# Single substitutions in a nanobody against a RapZ C-terminal domain-containing protein

The target was a RapZ C-terminal domain-containing protein from a Chloroflexota bacterium.

Target sequence: MLLVVADIDRTAPRCAVSSFGYKHGPNSDADWVVDVRFLDNPFWVPELRPLTGLEEPVREFVMRQAAAGDFIQRLASLLGWTLQRGRDRGHNGLRVAVGCTGGRHRSVVMAEALAQQLRQQGIEVDLRHRDVERPDPR

Starting nanobody, with residues numbered sequentially along the chain: QVQLVESGGGLVQAGGSLRLSCAASGIIFSHAVFAWYRQDPGKQRALVARIISPSLTFYDDSVKGRFTISRDNAKNTVHLQMNSLKPEDTAVYYCNAMDISSEDEYWGQGTQVTVSS

Computed backbone of the complex, before any changes:
Amino acid sequence: MLLVVADIDRTAPRCAVSSFGYKHGPNSDADWVVDVRFLDNPFWVPELRPLTGLEEPVREFVMRQAAAGDFIQRLASLLGWTLQRGRDRGHNGLRVAVGCTGGRHRSVVMAEALAQQLRQQGIEVDLRHRDVERPDPR
Amino acid sequence: QVQLVESGGGLVQAGGSLRLSCAASGIIFSHAVFAWYRQDPGKQRALVARIISPSLTFYDDSVKGRFTISRDNAKNTVHLQMNSLKPEDTAVYYCNAMDISSEDEYWGQGTQVTVSS
């Protein structure tokens, strides 16, 4: 098959998005690692502590911060641009890991928000939450 | 300096209402989570209600449906609307603020609520 294979695959670009907690070890499989510990930590609110970032009260707490939405918008824009450039060269995937301390709250919320924005750009997203079910007693 | 100043306590007959107010200064209001606690003599302070945002609130079971916590970000105030008051609601009520970014916690001086039968 000579050279009929297009350099640009017609399959939608792909992004593997993961969340993790730094205290549970690094994410060594990612192409991009982003730290979201600049956001207020829901752990310190007693009613939020036993919840995860998959639950609405935690998502609301994190996303009420203007920096959360601003960060996701900028990151999704940069990732979308990067994926398009890679697609032009026959590369159509990236692995992005979003980290916070415990990997249960902030990184989960932010990874979910990132995945949603990338999907709105037509990017296929595989989303994993590495540490969301790990207990984090203090 | 952070200051929390409570007002609105007093004496009320059972079945009545009171509205507690807490004026906050010296804190970044948007970074703060606010609560009302009560203290009975010889006991630790107990949570009555907490507010993170207008749609994210928590209540002790004994006050659900009777008390409403609210915050006014423009006026830097937090309120506790206390309806259908019972003698058991008699306590000193404290405004509490936690600045989540600095992990600092602050308390007001307290305001007495007394509910007579």

The structures and the changes in binding described here were all computed by a model; none was measured in an experiment.

## V33T

The first design replaced V33, in CDR1 of the binder, with threonine. It was predicted to weaken binding, so the starting nanobody remained the current lead. V33 had made only marginal contact with target V45, F61 and R64, and T33 made no lasting contact. Elsewhere, binder I52 lost its packing against target R64, and binder S53 lost its hydrogen bond to target E60. Threonine is close to valine in size but more polar, which may have suited this partly apolar spot less well.

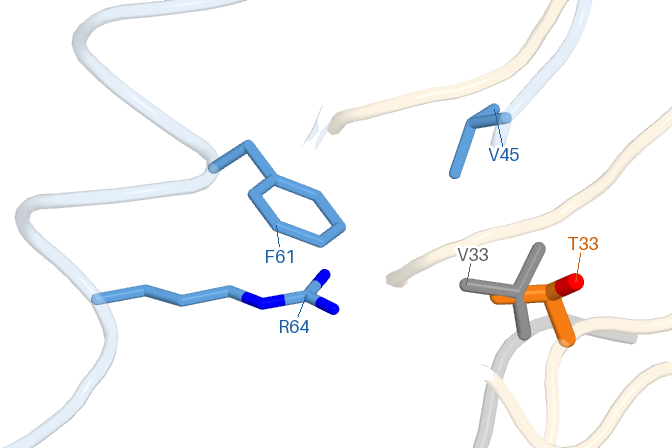
Close-up of V33T, with the old side chain in gray, the new one in orange and target residues V45, F61 and R64 in blue. Each close-up shows one of several predicted models, with close polar atoms joined by dashes; a bond that most other predictions lack is treated as absent in the text.

## F58D

This design exchanged F58, in CDR2, for aspartate. The substitution was predicted to weaken binding severely, and the lead was unchanged. F58 had lain against target E47 and L48. With D58 the model found no placement it could trust, so no new contacts can be read. A likely reason is that aspartate offers no apolar surface to L48 and brings a negative charge towards E47, which is also negative.

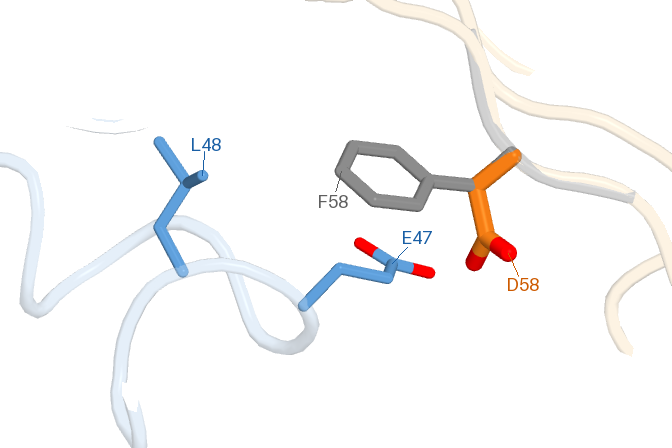
Close-up of F58D, laid onto the earlier design's pose, with target residues E47 and L48.

## S101V

Here S101, in CDR3, became valine. The design was predicted to strengthen binding, and V101 was carried forward in a new current lead. The contacts do not readily explain the gain. Both S101 and V101 only grazed target D40. Binder L47, a framework residue, gained packing against target E47, but three contacts disappeared: I52 with target L48, the S53 hydrogen bond to target E60, and I100 with target V45.

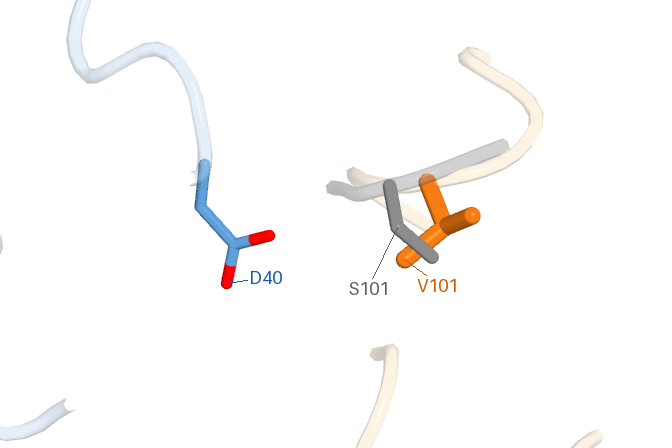
Close-up of S101V, with target residue D40.

## S53H

In the next design, S53 of CDR2 was replaced by histidine. A large loss of binding was predicted, and the V101 design stayed in the lead. S53 had made only slight contact with target E60, whereas H53 packed against target E60 and R64 and formed a hydrogen bond to R64. Other binder residues lost contacts: L47 with target E47, I52 with target R64, and L56 with target E60. The bulkier histidine may have gained its own contacts at its neighbours' expense.

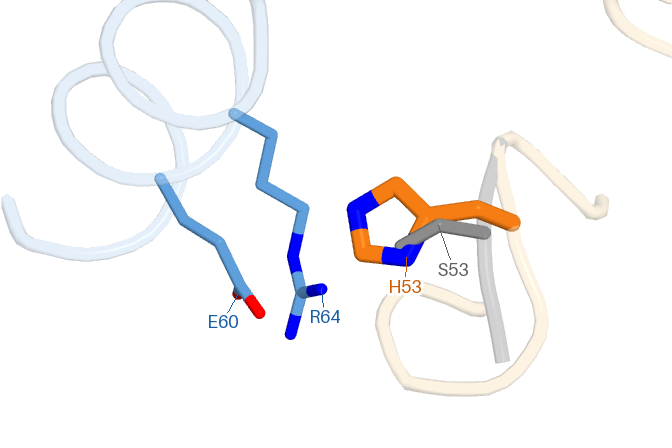
Close-up of S53H, with target residues E60 and R64.

## M98S

This design put serine in place of M98 in CDR3. It was predicted to bind far more weakly than the current lead, which was kept. M98 had only brushed target W44, and S98 had no lasting contact. The packing of binder L47 on target E47 and of binder L56 on target E60 was also lost. Serine is smaller and more polar than methionine, so it probably left less apolar surface near the tryptophan.

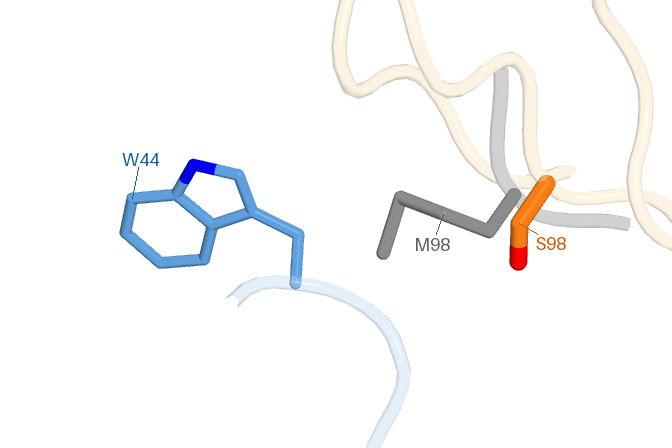
Close-up of M98S, with target residue W44.

## S55N

S55, another CDR2 residue, was changed to asparagine. The substitution was predicted to weaken binding, and the lead did not change. S55 had formed a hydrogen bond to target E60, while N55 made only glancing contact with the same residue. The lost hydrogen bond coincided with the decline, but this design alone could not show that it was the cause.

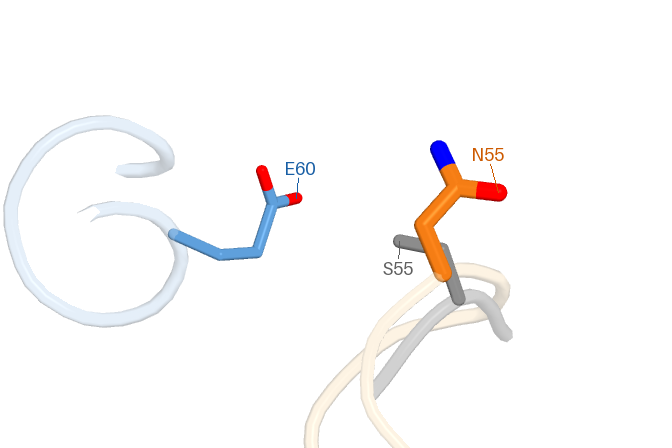
Close-up of S55N, with target residue E60.

## M98I

Position 98 was revisited with isoleucine. This design was predicted to strengthen binding, and I98 joined V101 in the new current lead. M98 had touched target W44 only lightly, whereas I98 packed against target P46. In exchange, binder I52 lost its packing on target R64. Isoleucine is apolar and compact, which plausibly suited a surface formed by a proline and a tryptophan.

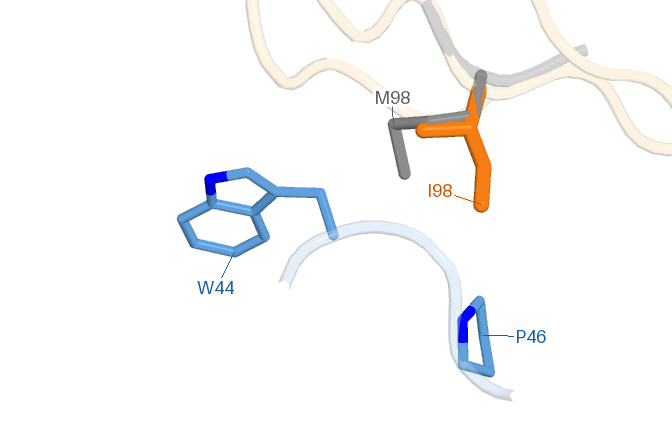
Close-up of M98I, with target residues W44 and P46.

## I98F

The new I98 was then replaced by phenylalanine. Binding was predicted to weaken, and isoleucine was retained. F98 packed against target W44 instead of target P46. Binder I52 regained its contact with target R64, but binder L47 lost its packing on target E47. An aromatic ring beside W44 might look favorable, yet the larger side chain may have fitted less well here.

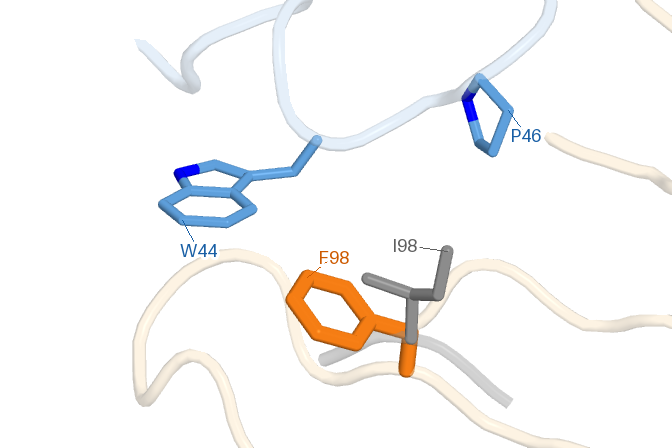
Close-up of I98F, with target residues W44 and P46.

## L56R

In this design L56, in CDR2, became arginine. A severe loss of binding was predicted, and the lead stayed in place. L56 had packed against target P57, E60 and F61. With R56, the model could not settle on a dependable arrangement of the two proteins. Arginine could in principle pair with the negative E60, but placing its charge among apolar neighbours such as P57 and F61 was probably costly.

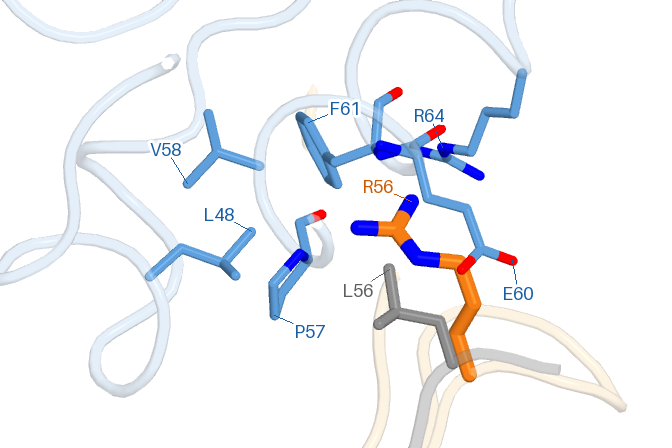
Close-up of L56R, laid onto the earlier design's pose, with target residues L48, P57, V58, E60, F61 and R64.

## S55V

Position 55 was next tested with valine. Predicted binding was essentially unchanged, and S55 was kept. Its hydrogen bond to target E60 disappeared, leaving V55 in only slight contact with that residue. Valine cannot form a side-chain hydrogen bond, so the result suggests that this interaction contributed little to the predicted binding in this lead.

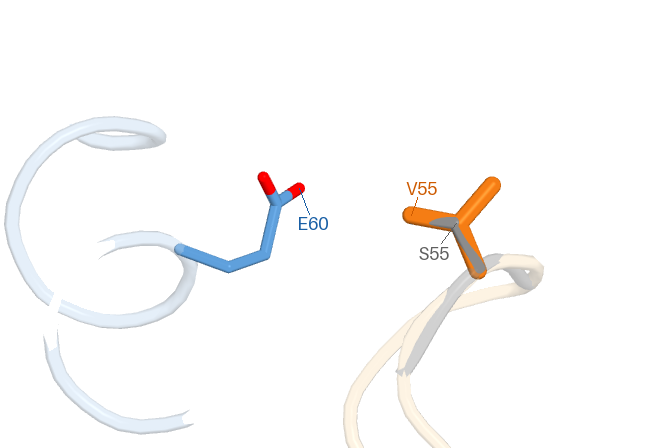
Close-up of S55V, with target residue E60.

## R50G

This substitution removed the side chain of R50, in CDR2, by replacing it with glycine. The design was predicted to bind much more weakly, and the current lead was unaffected. R50 had packed against target P46 and E47 and formed a salt bridge with E47. No reliable complex was modelled for G50. The loss of the positive charge opposite E47 is the most plausible explanation.

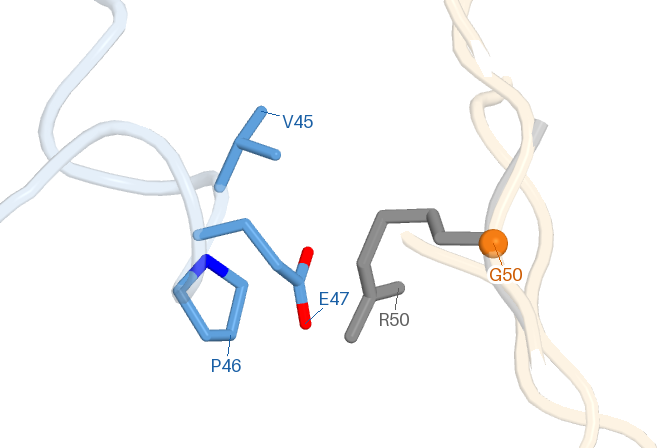
Close-up of R50G, laid onto the earlier design's pose, with target residues V45, P46 and E47.

## F58I

F58 was tested again, this time with isoleucine. Predicted binding weakened, though not as drastically as with aspartate, and F58 was retained. I58 still packed on target E47 but no longer on target L48. Nearby, binder L56 lost its contacts with target E60 and F61. Isoleucine is apolar but lacks the broad aromatic ring, which may be why it only partly replaced phenylalanine.

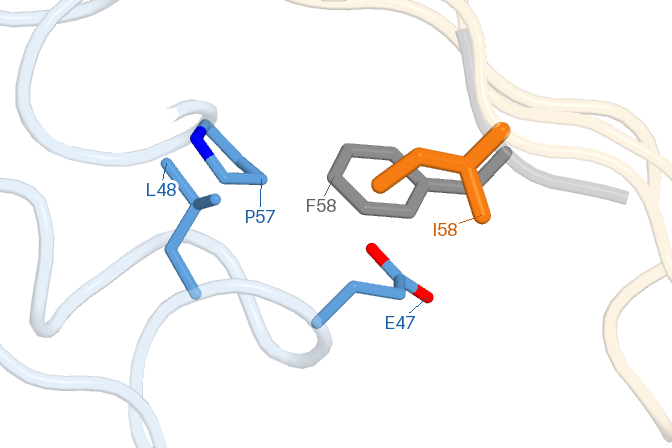
Close-up of F58I, with target residues E47, L48 and P57.

## I100R

In CDR3, I100 was changed to arginine. This design was predicted to weaken binding greatly, so the lead was not replaced. I100 had packed against target D40 and F61. R100 formed a salt bridge with D40, as their opposite charges would allow, but the binder as a whole sat differently on the target. The new charge pair evidently did not make up for the loss of the earlier arrangement in the model.

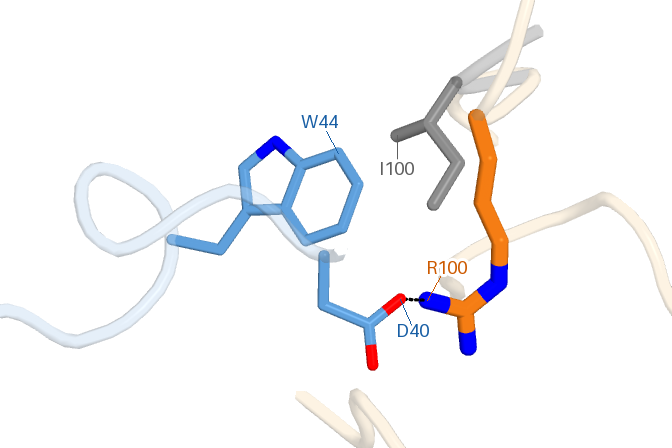
Close-up of I100R, with the old binder laid onto the new pose and target residues D40 and W44.

## S55T

Threonine was the next residue tried at position 55. It was predicted to leave binding about the same, and the lead kept its serine. T55 preserved the hydrogen bond to target E60. Threonine carries the same hydroxyl group as serine with one additional methyl group, so a similar result was chemically reasonable.

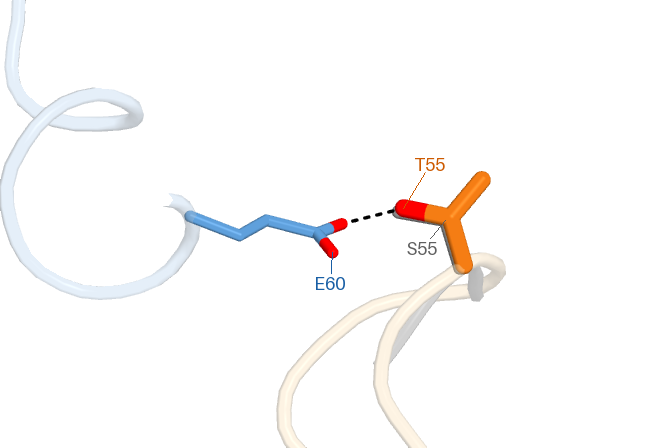
Close-up of S55T, with target residue E60.

## R50N

R50 was replaced once more, now by asparagine. Binding was predicted to fall sharply, and arginine stayed in the lead. R50's packing on target P46 and E47 and its salt bridge with E47 could not be traced in the new design, because the model gave no trustworthy pose. Asparagine is polar but uncharged, so polarity alone was apparently not enough opposite E47.

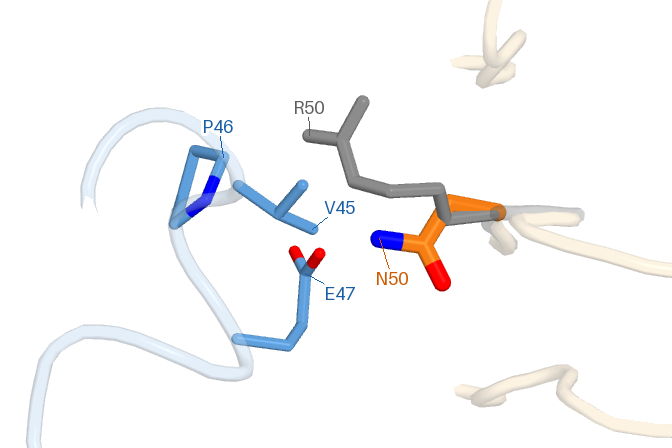
Close-up of R50N, laid onto the earlier design's pose, with target residues V45, P46 and E47.

## I100L

At position 100, isoleucine was replaced by leucine. The design was predicted to strengthen binding, and L100 was carried forward with I98 and V101. L100 packed against target D40 and F61, just as I100 had. Binder I52 regained its contact with target R64, while binder R50 and I98 both lost their packing on target P46. The two side chains are equally apolar and differ only in shape, and the contacts do not clearly account for the gain.

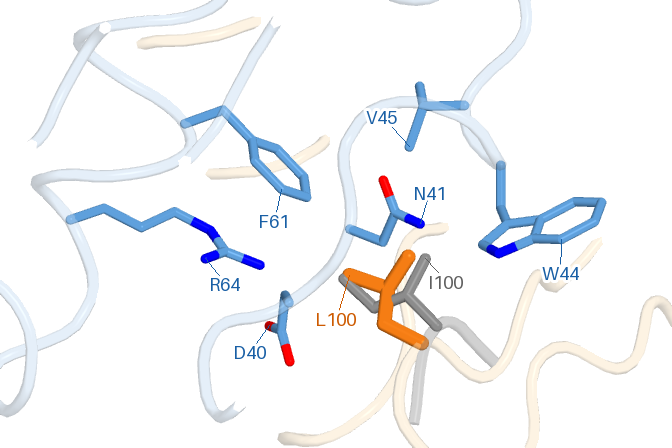
Close-up of I100L, with target residues D40, N41, W44, V45, F61 and R64.

## S55N in the L100 design

Asparagine was tried again at position 55, now beside L100 and I98. This time predicted binding hardly changed, and S55 was retained. N55 made no lasting contact with the target, so the hydrogen bond to target E60 was lost again, without the earlier penalty. The effect of this substitution therefore appeared to depend on the rest of the binder.

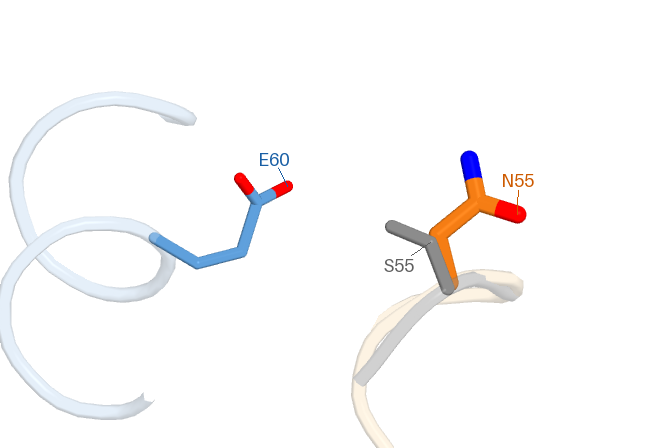
Close-up of S55N, with target residue E60.

## The final design

The best design overall combined S101V/M98I/I100L and was predicted to bind far more strongly than the starting nanobody. Its interface was modelled with confidence.

Final nanobody: QVQLVESGGGLVQAGGSLRLSCAASGIIFSHAVFAWYRQDPGKQRALVARIISPSLTFYDDSVKGRFTISRDNAKNTVHLQMNSLKPEDTAVYYCNAIDLVSEDEYWGQGTQVTVSS

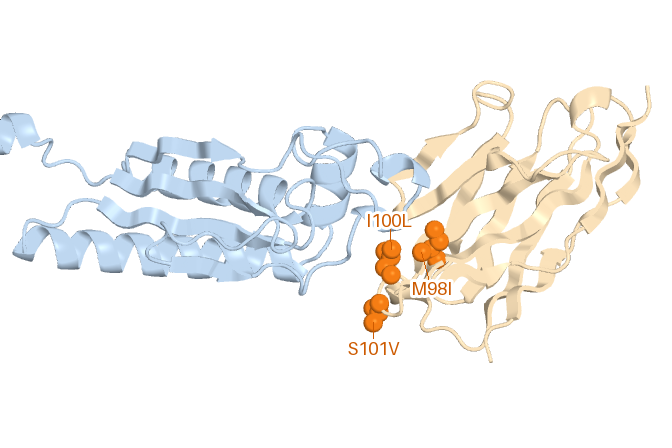
The whole final complex, with the target in pale blue, the binder in pale orange and the side chains that differ from the start as orange spheres.

## What this target wants from a binder

The predictions favor a positive charge at binder position 50, facing target E47: both uncharged replacements for arginine failed badly. Position 58 favors a broad aromatic side chain against target E47 and L48; isoleucine was a partial substitute, and aspartate a poor one. Position 56 favors an apolar residue against target P57, E60 and F61, and arginine should be avoided there.

In CDR3, position 98 favors a compact apolar side chain near target W44 and P46. Isoleucine was preferred to methionine and phenylalanine, while serine fared badly. Position 100 favors leucine over isoleucine against target D40 and F61, and the salt bridge gained by arginine did not rescue binding. Valine was preferred to serine at position 101, for reasons the contacts leave unclear.

Position 55 is more forgiving. Serine, threonine and valine were predicted to perform alike, and asparagine was harmful in one lead but nearly neutral in another. Position 53 favors serine over the bulkier histidine, and position 33 favors valine over threonine. Binder L47, I52 and E103 also contact the target in the final model, through E47, through F61 and R64, and through W44 respectively, but they were never varied, so their importance remains untested.

The broader lesson is that a new contact is not necessarily a gain. H53 and R100 both formed polar interactions with the target, yet both designs were predicted to bind far more weakly.